# Substitutions in a minibinder against an HTH HARE-type domain

The target is a bacterial protein containing a HARE-type helix-turn-helix (HTH) domain. Its site is mostly helical, with a loop at one end and strands at the other.

Target sequence: MENNAQKIAEQIKNLVDELATMSGGVSIKKQKTQKRESASLPKGATGALTLLTEDGFFDAPRDIATIMEKLKEIGRYYPQTSISMNLLNLTKRRIFNRLKDKDTKNWLYVLRK

Starting minibinder, 87 residues: SSRRILMRLFREFRRLLRRVRRRRRRRGEDEDDVEMYMEVLNIIENEPELNLANQIRAFRNLIKSAAEDFPEYAEEFREVLRRLRRL

Predicted complex (target, then binder):
Amino acid sequence: MENNAQKIAEQIKNLVDELATMSGGVSIKKQKTQKRESASLPKGATGALTLLTEDGFFDAPRDIATIMEKLKEIGRYYPQTSISMNLLNLTKRRIFNRLKDKDTKNWLYVLRK
Amino acid sequence: SSRRILMRLFREFRRLLRRVRRRRRRRGEDEDDVEMYMEVLNIIENEPELNLANQIRAFRNLIKSAAEDFPEYAEEFREVLRRLRRL
Repeated sequence: MENNAQKIAEQIKNLVDELATMSGGVSIKKQKTQKRESASLPKGATGALTLLTEDGFFDAPRDIATIMEKLKEIGRYYPQTSISMNLLNLTKRRIFNRLKDKDTKNWLYVLRK
Repeated sequence: SSRRILMRLFREFRRLLRRVRRRRRRRGEDEDDVEMYMEVLNIIENEPELNLANQIRAFRNLIKSAAEDFPEYAEEFREVLRRLRRL
């Protein structure tokens, strides 16, 4: 059993106990499976915004500055241009809504539900 | 120079967006999408760490998107895109 170095190649892919041996031992790496799912998201700013969306970050309206700060907290650094283009695309595809904050006049972005 | 041509194309794109906005105002229509395009253009134009190639690529994508969203001006947006591709 051993050594995750390479085997990790295998093991990590699912990291589940023998308990899960039924669903085929192939799924023992469930924890890794979950991690692997995250790793299969699109790269770059699109993937990062998808992660934030899945975590519920966009369940409340957020302005660009707050979005960029949140990305920095999780170690993701993108030019504002990249974030802005992604927000435009998400809004255009009606995945996000855009709201204007009455007090600050900043645009806020929120997951459309 | 390429940068001079790019700056002229930024001005042309902004002029087109202002025409879209005026049309929306005359018809009492929503202007929020047009304002978003203006904001994104300003970001592309003014981001200090964006090199010329990346500005051109971002601007190209923005123009394509505008041609889709503002079909009454699609040919004019496509002309800006054609001139940009020569860079």

On the target, Pro79 leads into a helix bearing Gln80, Thr81, Ser84, Met85, Leu87, Leu88, Thr91 and Lys92, while the strands supply Arg98, Trp107 and Tyr109. The binder meets this surface with its second and third helices and the loop between them.

All structures and binding effects here are computed, and however plausible, none has been measured. Each mutant is built from and compared with the best design so far, called the reference.

1. What happens when I43V and R57M are made together? The pair is predicted to boost binding and becomes the reference. Val43, in the binder's second helix, rests against target Gln80 and Thr81 as isoleucine does, while position 57 in the third helix has no lasting contact either way. This mutant alone cannot apportion the credit.

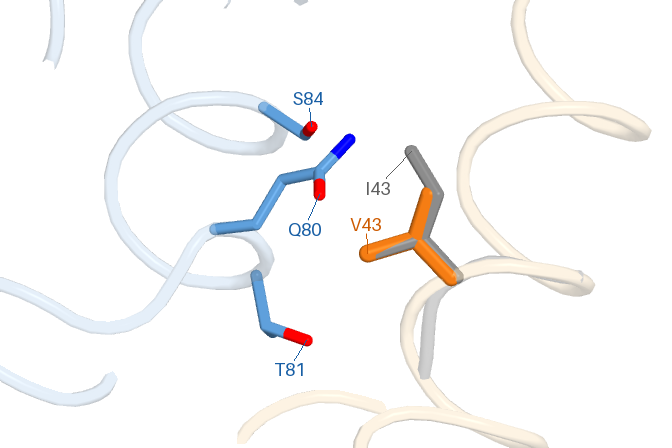
I43V beside Gln80, Thr81 and Ser84, with the old side chain gray, the new one orange and target residues blue. Only one of the repeated predictions is pictured each time, with dashes for its possible hydrogen bonds; a bond that most other predictions lack is treated as absent in the text.

2. Does an aromatic ring in the second helix, M36F, make a difference? Predicted binding is about the same, so the reference stays. Methionine touches target Leu87, Leu88, Thr91, Arg98 and Tyr109; phenylalanine trades Leu87 and Thr91 for Trp107. The pose shifts, breaking binder Glu39's salt bridge but bringing binder Ile5 against target Leu15, Glu18 and Leu19. Gains and losses may cancel.

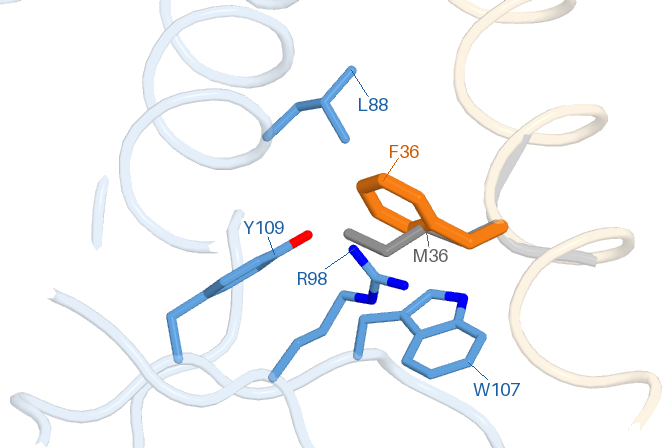
M36F with target Leu88, Arg98, Trp107 and Tyr109.

3. What does S65T do in the third helix? It is predicted to be harmless, without benefit, and is not kept. Serine's hydrogen bond to target Lys92 gives way to threonine's packing against Leu88 and Lys92, perhaps an even exchange. Again the pose moves and binder Ile5 meets the target.

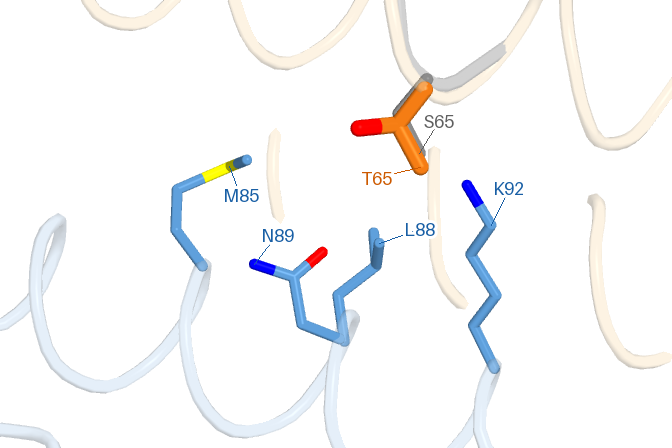
S65T near target Leu88 and Lys92.

4. And N61R, on the same helix? Expected affinity hardly changes, and asparagine stays. Both side chains merely graze target Met85, so the added length and charge seem to find no partner.

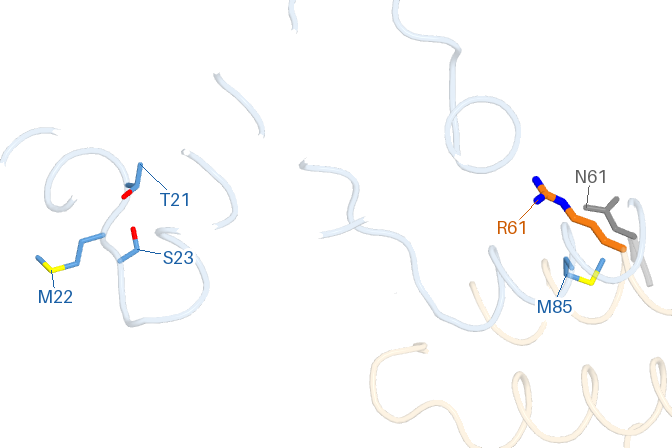
N61R near target Met22, Ser23 and Met85.

5. How does V40Q, a polar substitution in the second helix, fare? This mutant is a poorer predicted binder. Glutamine keeps valine's contacts with target Ser84, Met85 and Leu88, adding hydrogen bonds to Ser84 and the backbone of Thr81 and Met85. However, binder Met36 loses target Leu87, and binder Glu47 loses Pro79 and its bond to the Gln80 backbone. Fitting the longer side chain may cost more than its bonds repay.

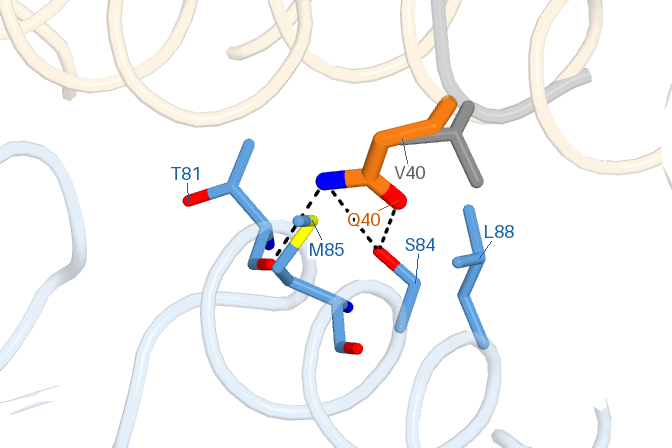
V40Q among target Thr81, Ser84, Met85 and Leu88.

6. What if V40G removes that side chain? It is expected to reduce affinity sharply. Glycine retains none of valine's packing, the pose shifts, and binder Glu39 parts from target Arg98 and Trp107. A gap in the middle of the interface is a likely cause, and glycine may also loosen the helix.

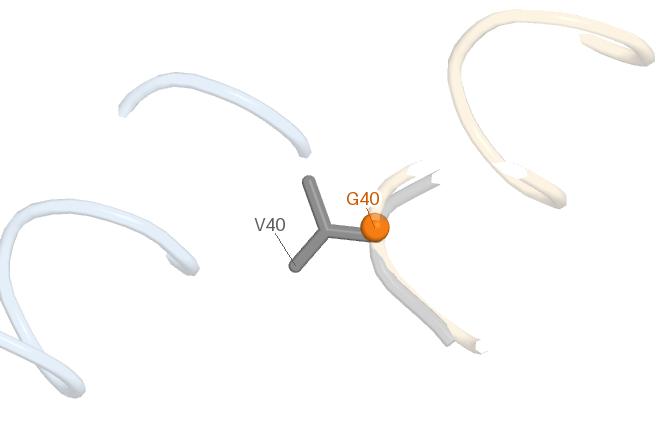
The binder's V40G substitution in close-up.

7. What follows from combining E39K and L62R? The mutant is far less likely to bind, by the model, and cannot be placed reliably. In the reference, second-helix Glu39 forms a salt bridge with target Arg98 and a hydrogen bond to Trp107, while third-helix Leu62 lies against target Met85. Charge reversal beside arginine, a charge at a nonpolar contact, or both could be responsible.

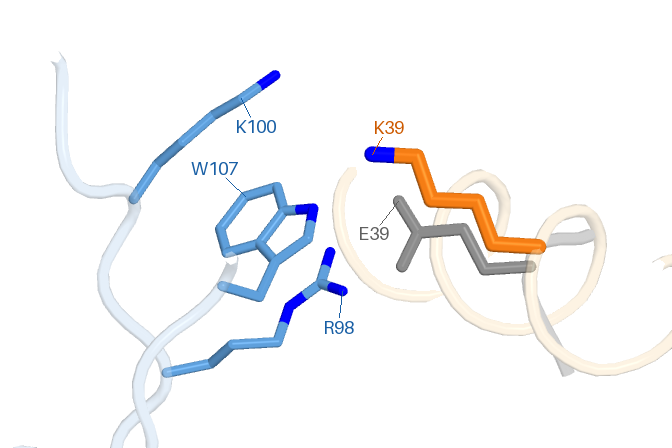
E39K laid onto the reference pose, near target Arg98, Lys100 and Trp107.

8. How does the binder's loop respond to E47I? The substitution is predicted to be very harmful, leaving no dependable pose. Glu47 touches target Pro79 and Gln80 and hydrogen-bonds to the backbone of Gln80 and Thr81 and to the Thr81 side chain. Its carboxylate probably caps the exposed backbone amides where the target helix begins, which isoleucine cannot do.

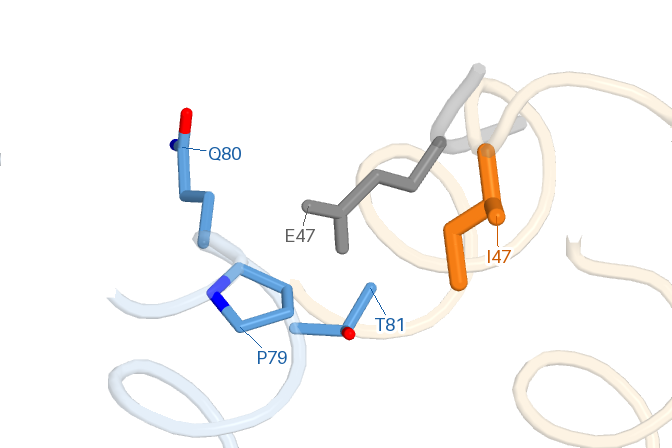
E47I beside target Pro79, Gln80 and Thr81.

9. What comes of A58Q in the third helix? It is predicted to diminish binding. Alanine just brushes target Thr81, and glutamine adds only faint contact with Ser82 and Met85. Binder Glu47 meanwhile moves its packing from Gln80 to Thr81. Crowding is possible, but the contacts give no clear explanation.

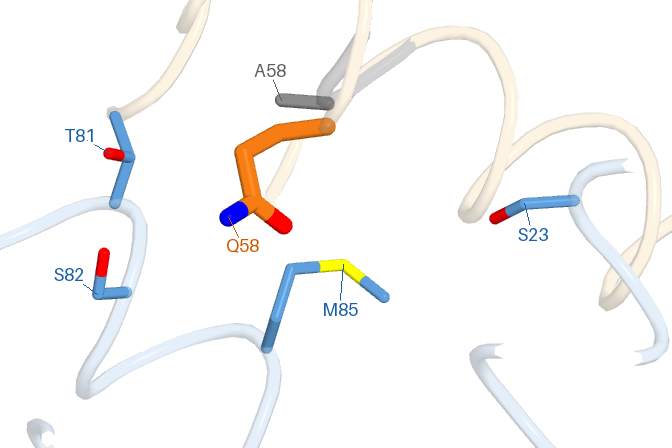
A58Q near target Thr81, Ser82 and Met85.

10. Suppose M36D comes with E49M: what then? The result is a much poorer predicted binder. Asp36 forms a salt bridge with target Arg98 but gives up methionine's other contacts, and in the shifted pose binder Glu39 loses Arg98 and Trp107. Loop position 49 has no stable contact before or after. Competition between the two acids is plausible, though the substitutions are not separated here.

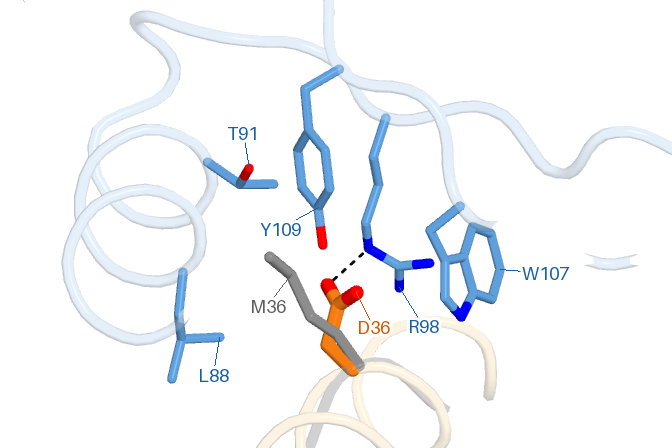
M36D with target Leu88, Thr91, Arg98, Trp107 and Tyr109.

11. Does reversing a third-helix charge with E68R matter? It is expected to reduce affinity. Glu68 only skims target Lys92 in this reference, and arginine makes no persistent contact. Since charges act at a distance, repulsion from Lys92 and neighbouring Arg93 may explain the loss.

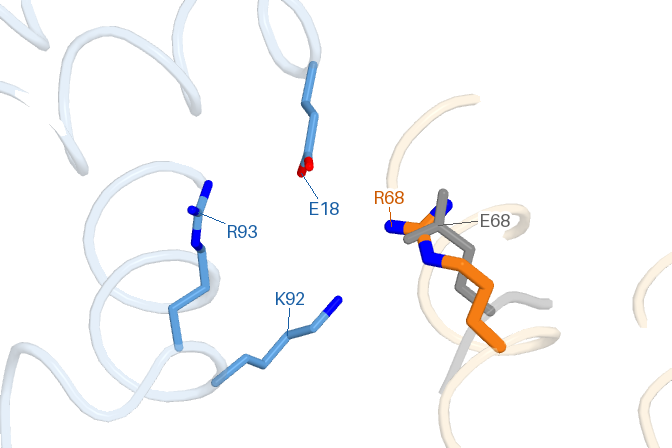
E68R near target Glu18, Lys92 and Arg93.

12. What about larger nonpolar side chains, V40I with A58L? Together they are predicted to diminish binding greatly, and no trustworthy pose emerges. Binder Val40 already fits against target Ser84, Met85 and Leu88, and binder Ala58 lies just within reach of Thr81. Extra bulk at either might hold the surfaces apart.

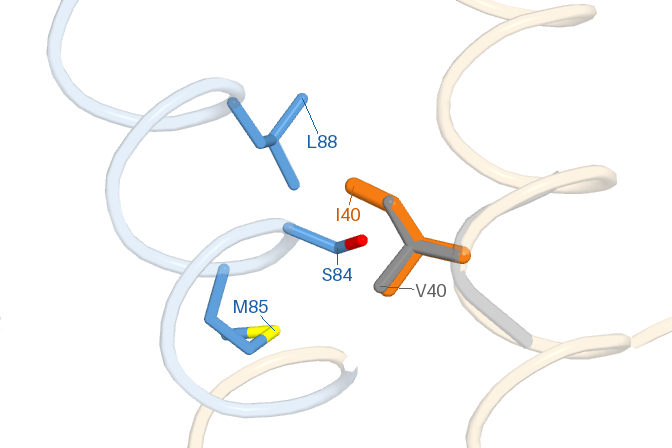
V40I laid onto the reference pose, beside target Ser84, Met85 and Leu88.

13. What does shortening the loop's acid, E47D, do? It is expected to enhance affinity, and this mutant becomes the reference. Aspartate gives up glutamate's contacts with target Pro79 and Gln80 but still bonds to the backbone and side chain of Thr81. Binder Glu49 and Leu50 now settle against Pro79, suggesting that a shorter cap draws the loop closer.

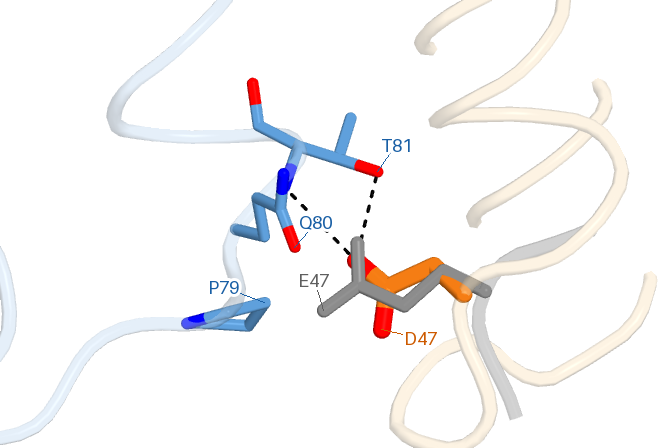
E47D beside target Pro79, Gln80 and Thr81.

14. Where do D47Y and L62Q lead? By the model, this mutant is much less likely to bind, and its placement is uncertain. Tyrosine replaces the carboxylate that holds target Thr81, while glutamine puts a polar group where leucine meets target Met85. Losing the acid echoes E47I, but either substitution could contribute.

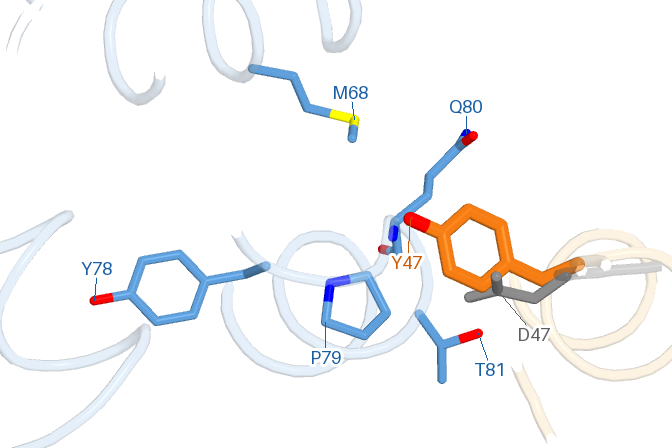
D47Y laid onto the reference pose, near target Tyr78, Pro79, Gln80 and Thr81.

15. How is I44R received in the second helix? It is predicted to be severely harmful. Ile44 has only glancing contact with target Thr81, arginine has none that lasts, and the binder adopts a different pose. So small a contact hardly explains this; isoleucine may instead support the binder's own fold.

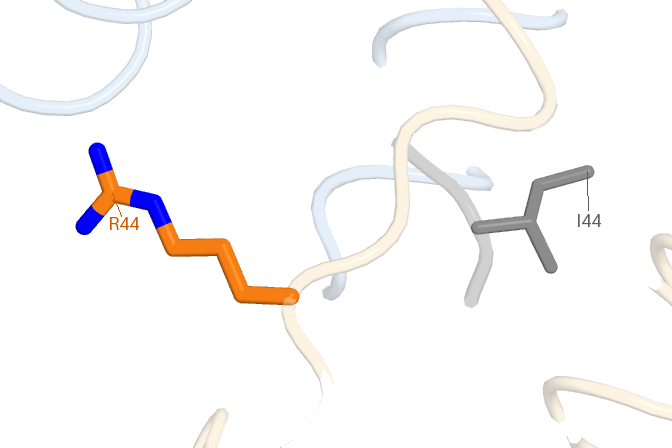
The binder's I44R substitution in close-up.

16. What if V43I restores the starting residue? The reversal makes a poorer predicted binder. Isoleucine keeps valine's contacts with target Gln80 and Thr81 and also reaches Ser84, so its extra carbon may be a tight fit. This supports a role for Val43 in the first mutant's gain.

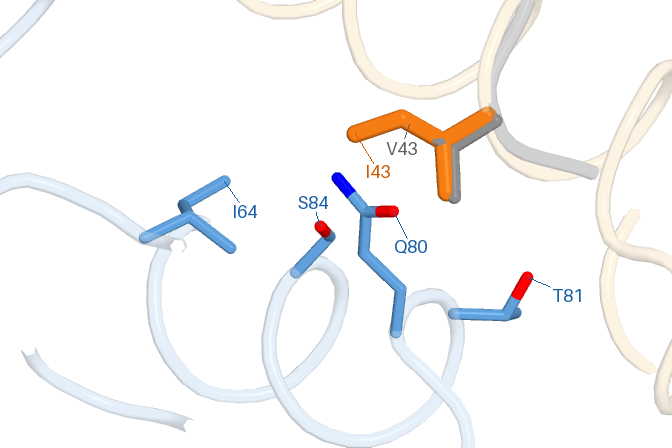
V43I with target Gln80, Thr81 and Ser84.

17. How does L50N in the loop compare? It is less likely to bind, by the model. Leucine covers target Pro79 and Thr81, whereas asparagine offers just a hydrogen bond to Thr81. Nonpolar cover appears to be worth more here than a bond that water could also supply.

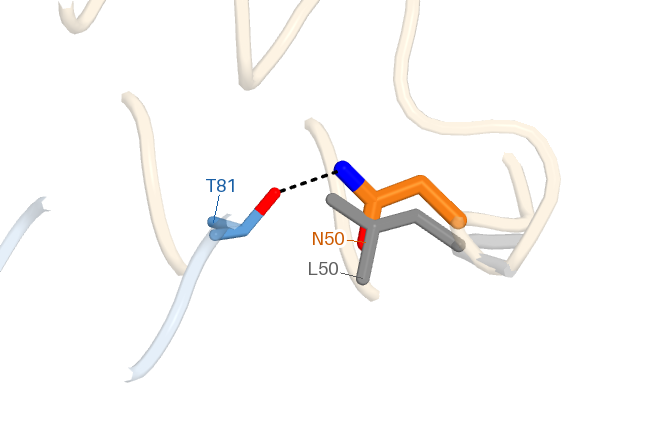
L50N beside target Thr81.

18. What does a neutral amide, M36Q, bring to the second helix? It is predicted to be helpful and is carried into the reference. Glutamine keeps methionine's contacts with target Leu88 and Arg98 while dropping Leu87, Thr91 and Tyr109. The contacts do not explain the gain, though an uncharged polar group may sit comfortably beside Arg98 without displacing binder Glu39.

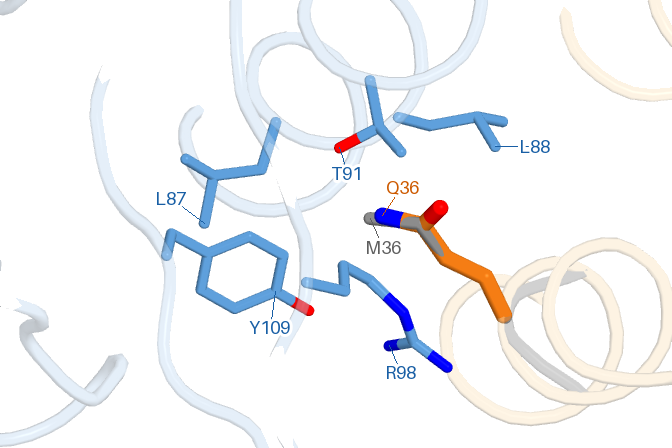
M36Q with target Leu87, Leu88, Thr91, Arg98 and Tyr109.

19. What does E49M do by itself? Predicted binding is essentially unchanged, so the loop keeps glutamate. Methionine adds target Tyr78 to the existing Pro79 contact, and the shifted pose brings binder Asp69 against target Lys92, without evident benefit. This points to M36D as the harmful half of the earlier pair, although the reference has since changed.

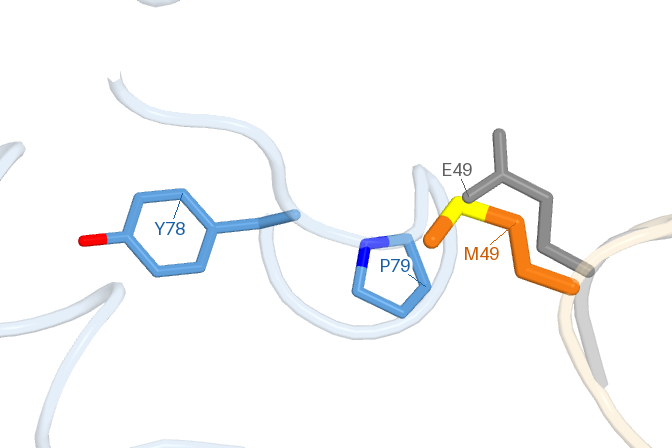
E49M beside target Tyr78 and Pro79.

The best design overall is mutant 18, carrying M36Q, I43V, E47D and R57M. It is a far better predicted binder than the starting design, and its interface is modelled with confidence.

Final sequence: SSRRILMRLFREFRRLLRRVRRRRRRRGEDEDDVEQYMEVLNVIENDPELNLANQIMAFRNLIKSAAEDFPEYAEEFREVLRRLRRL

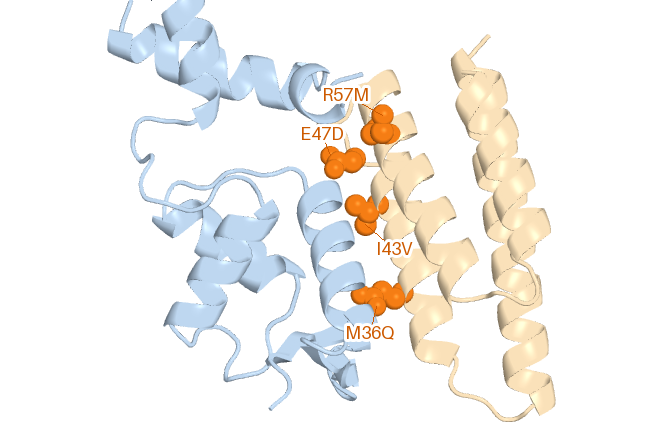
The final complex, with the target pale blue, the binder pale orange and side chains that differ from the start as orange spheres.

What, then, does this target want from a binder? Where the target helix begins, the predictions favor a short acid at binder position 47, bonded to target Thr81, with nonpolar Leu50 covering target Pro79. Along that helix they favor compact valines at binder positions 40 and 43. Binder Tyr37 and Leu62 cover target Leu88 and Met85, though neither is tested alone.

Toward the strands, the preferred design places neutral Gln36 near acidic Glu39, which engages target Arg98 and Trp107. Methionine and phenylalanine serve less well at 36, and aspartate looks damaging. Around target Lys92, binder Ser65 supplies a hydrogen bond, and Glu68 and Asp69 supply salt bridges.

The predictions argue against glycine or glutamine at binder position 40, extra bulk at 43 or 58, loss of the acid at 47, asparagine at 50, and arginine at 44 or 68. Positive charges at 39 and 62 are disfavored at least in combination. Added contacts alone are a poor guide, since the favored side chains often touch less of the target than those they replace.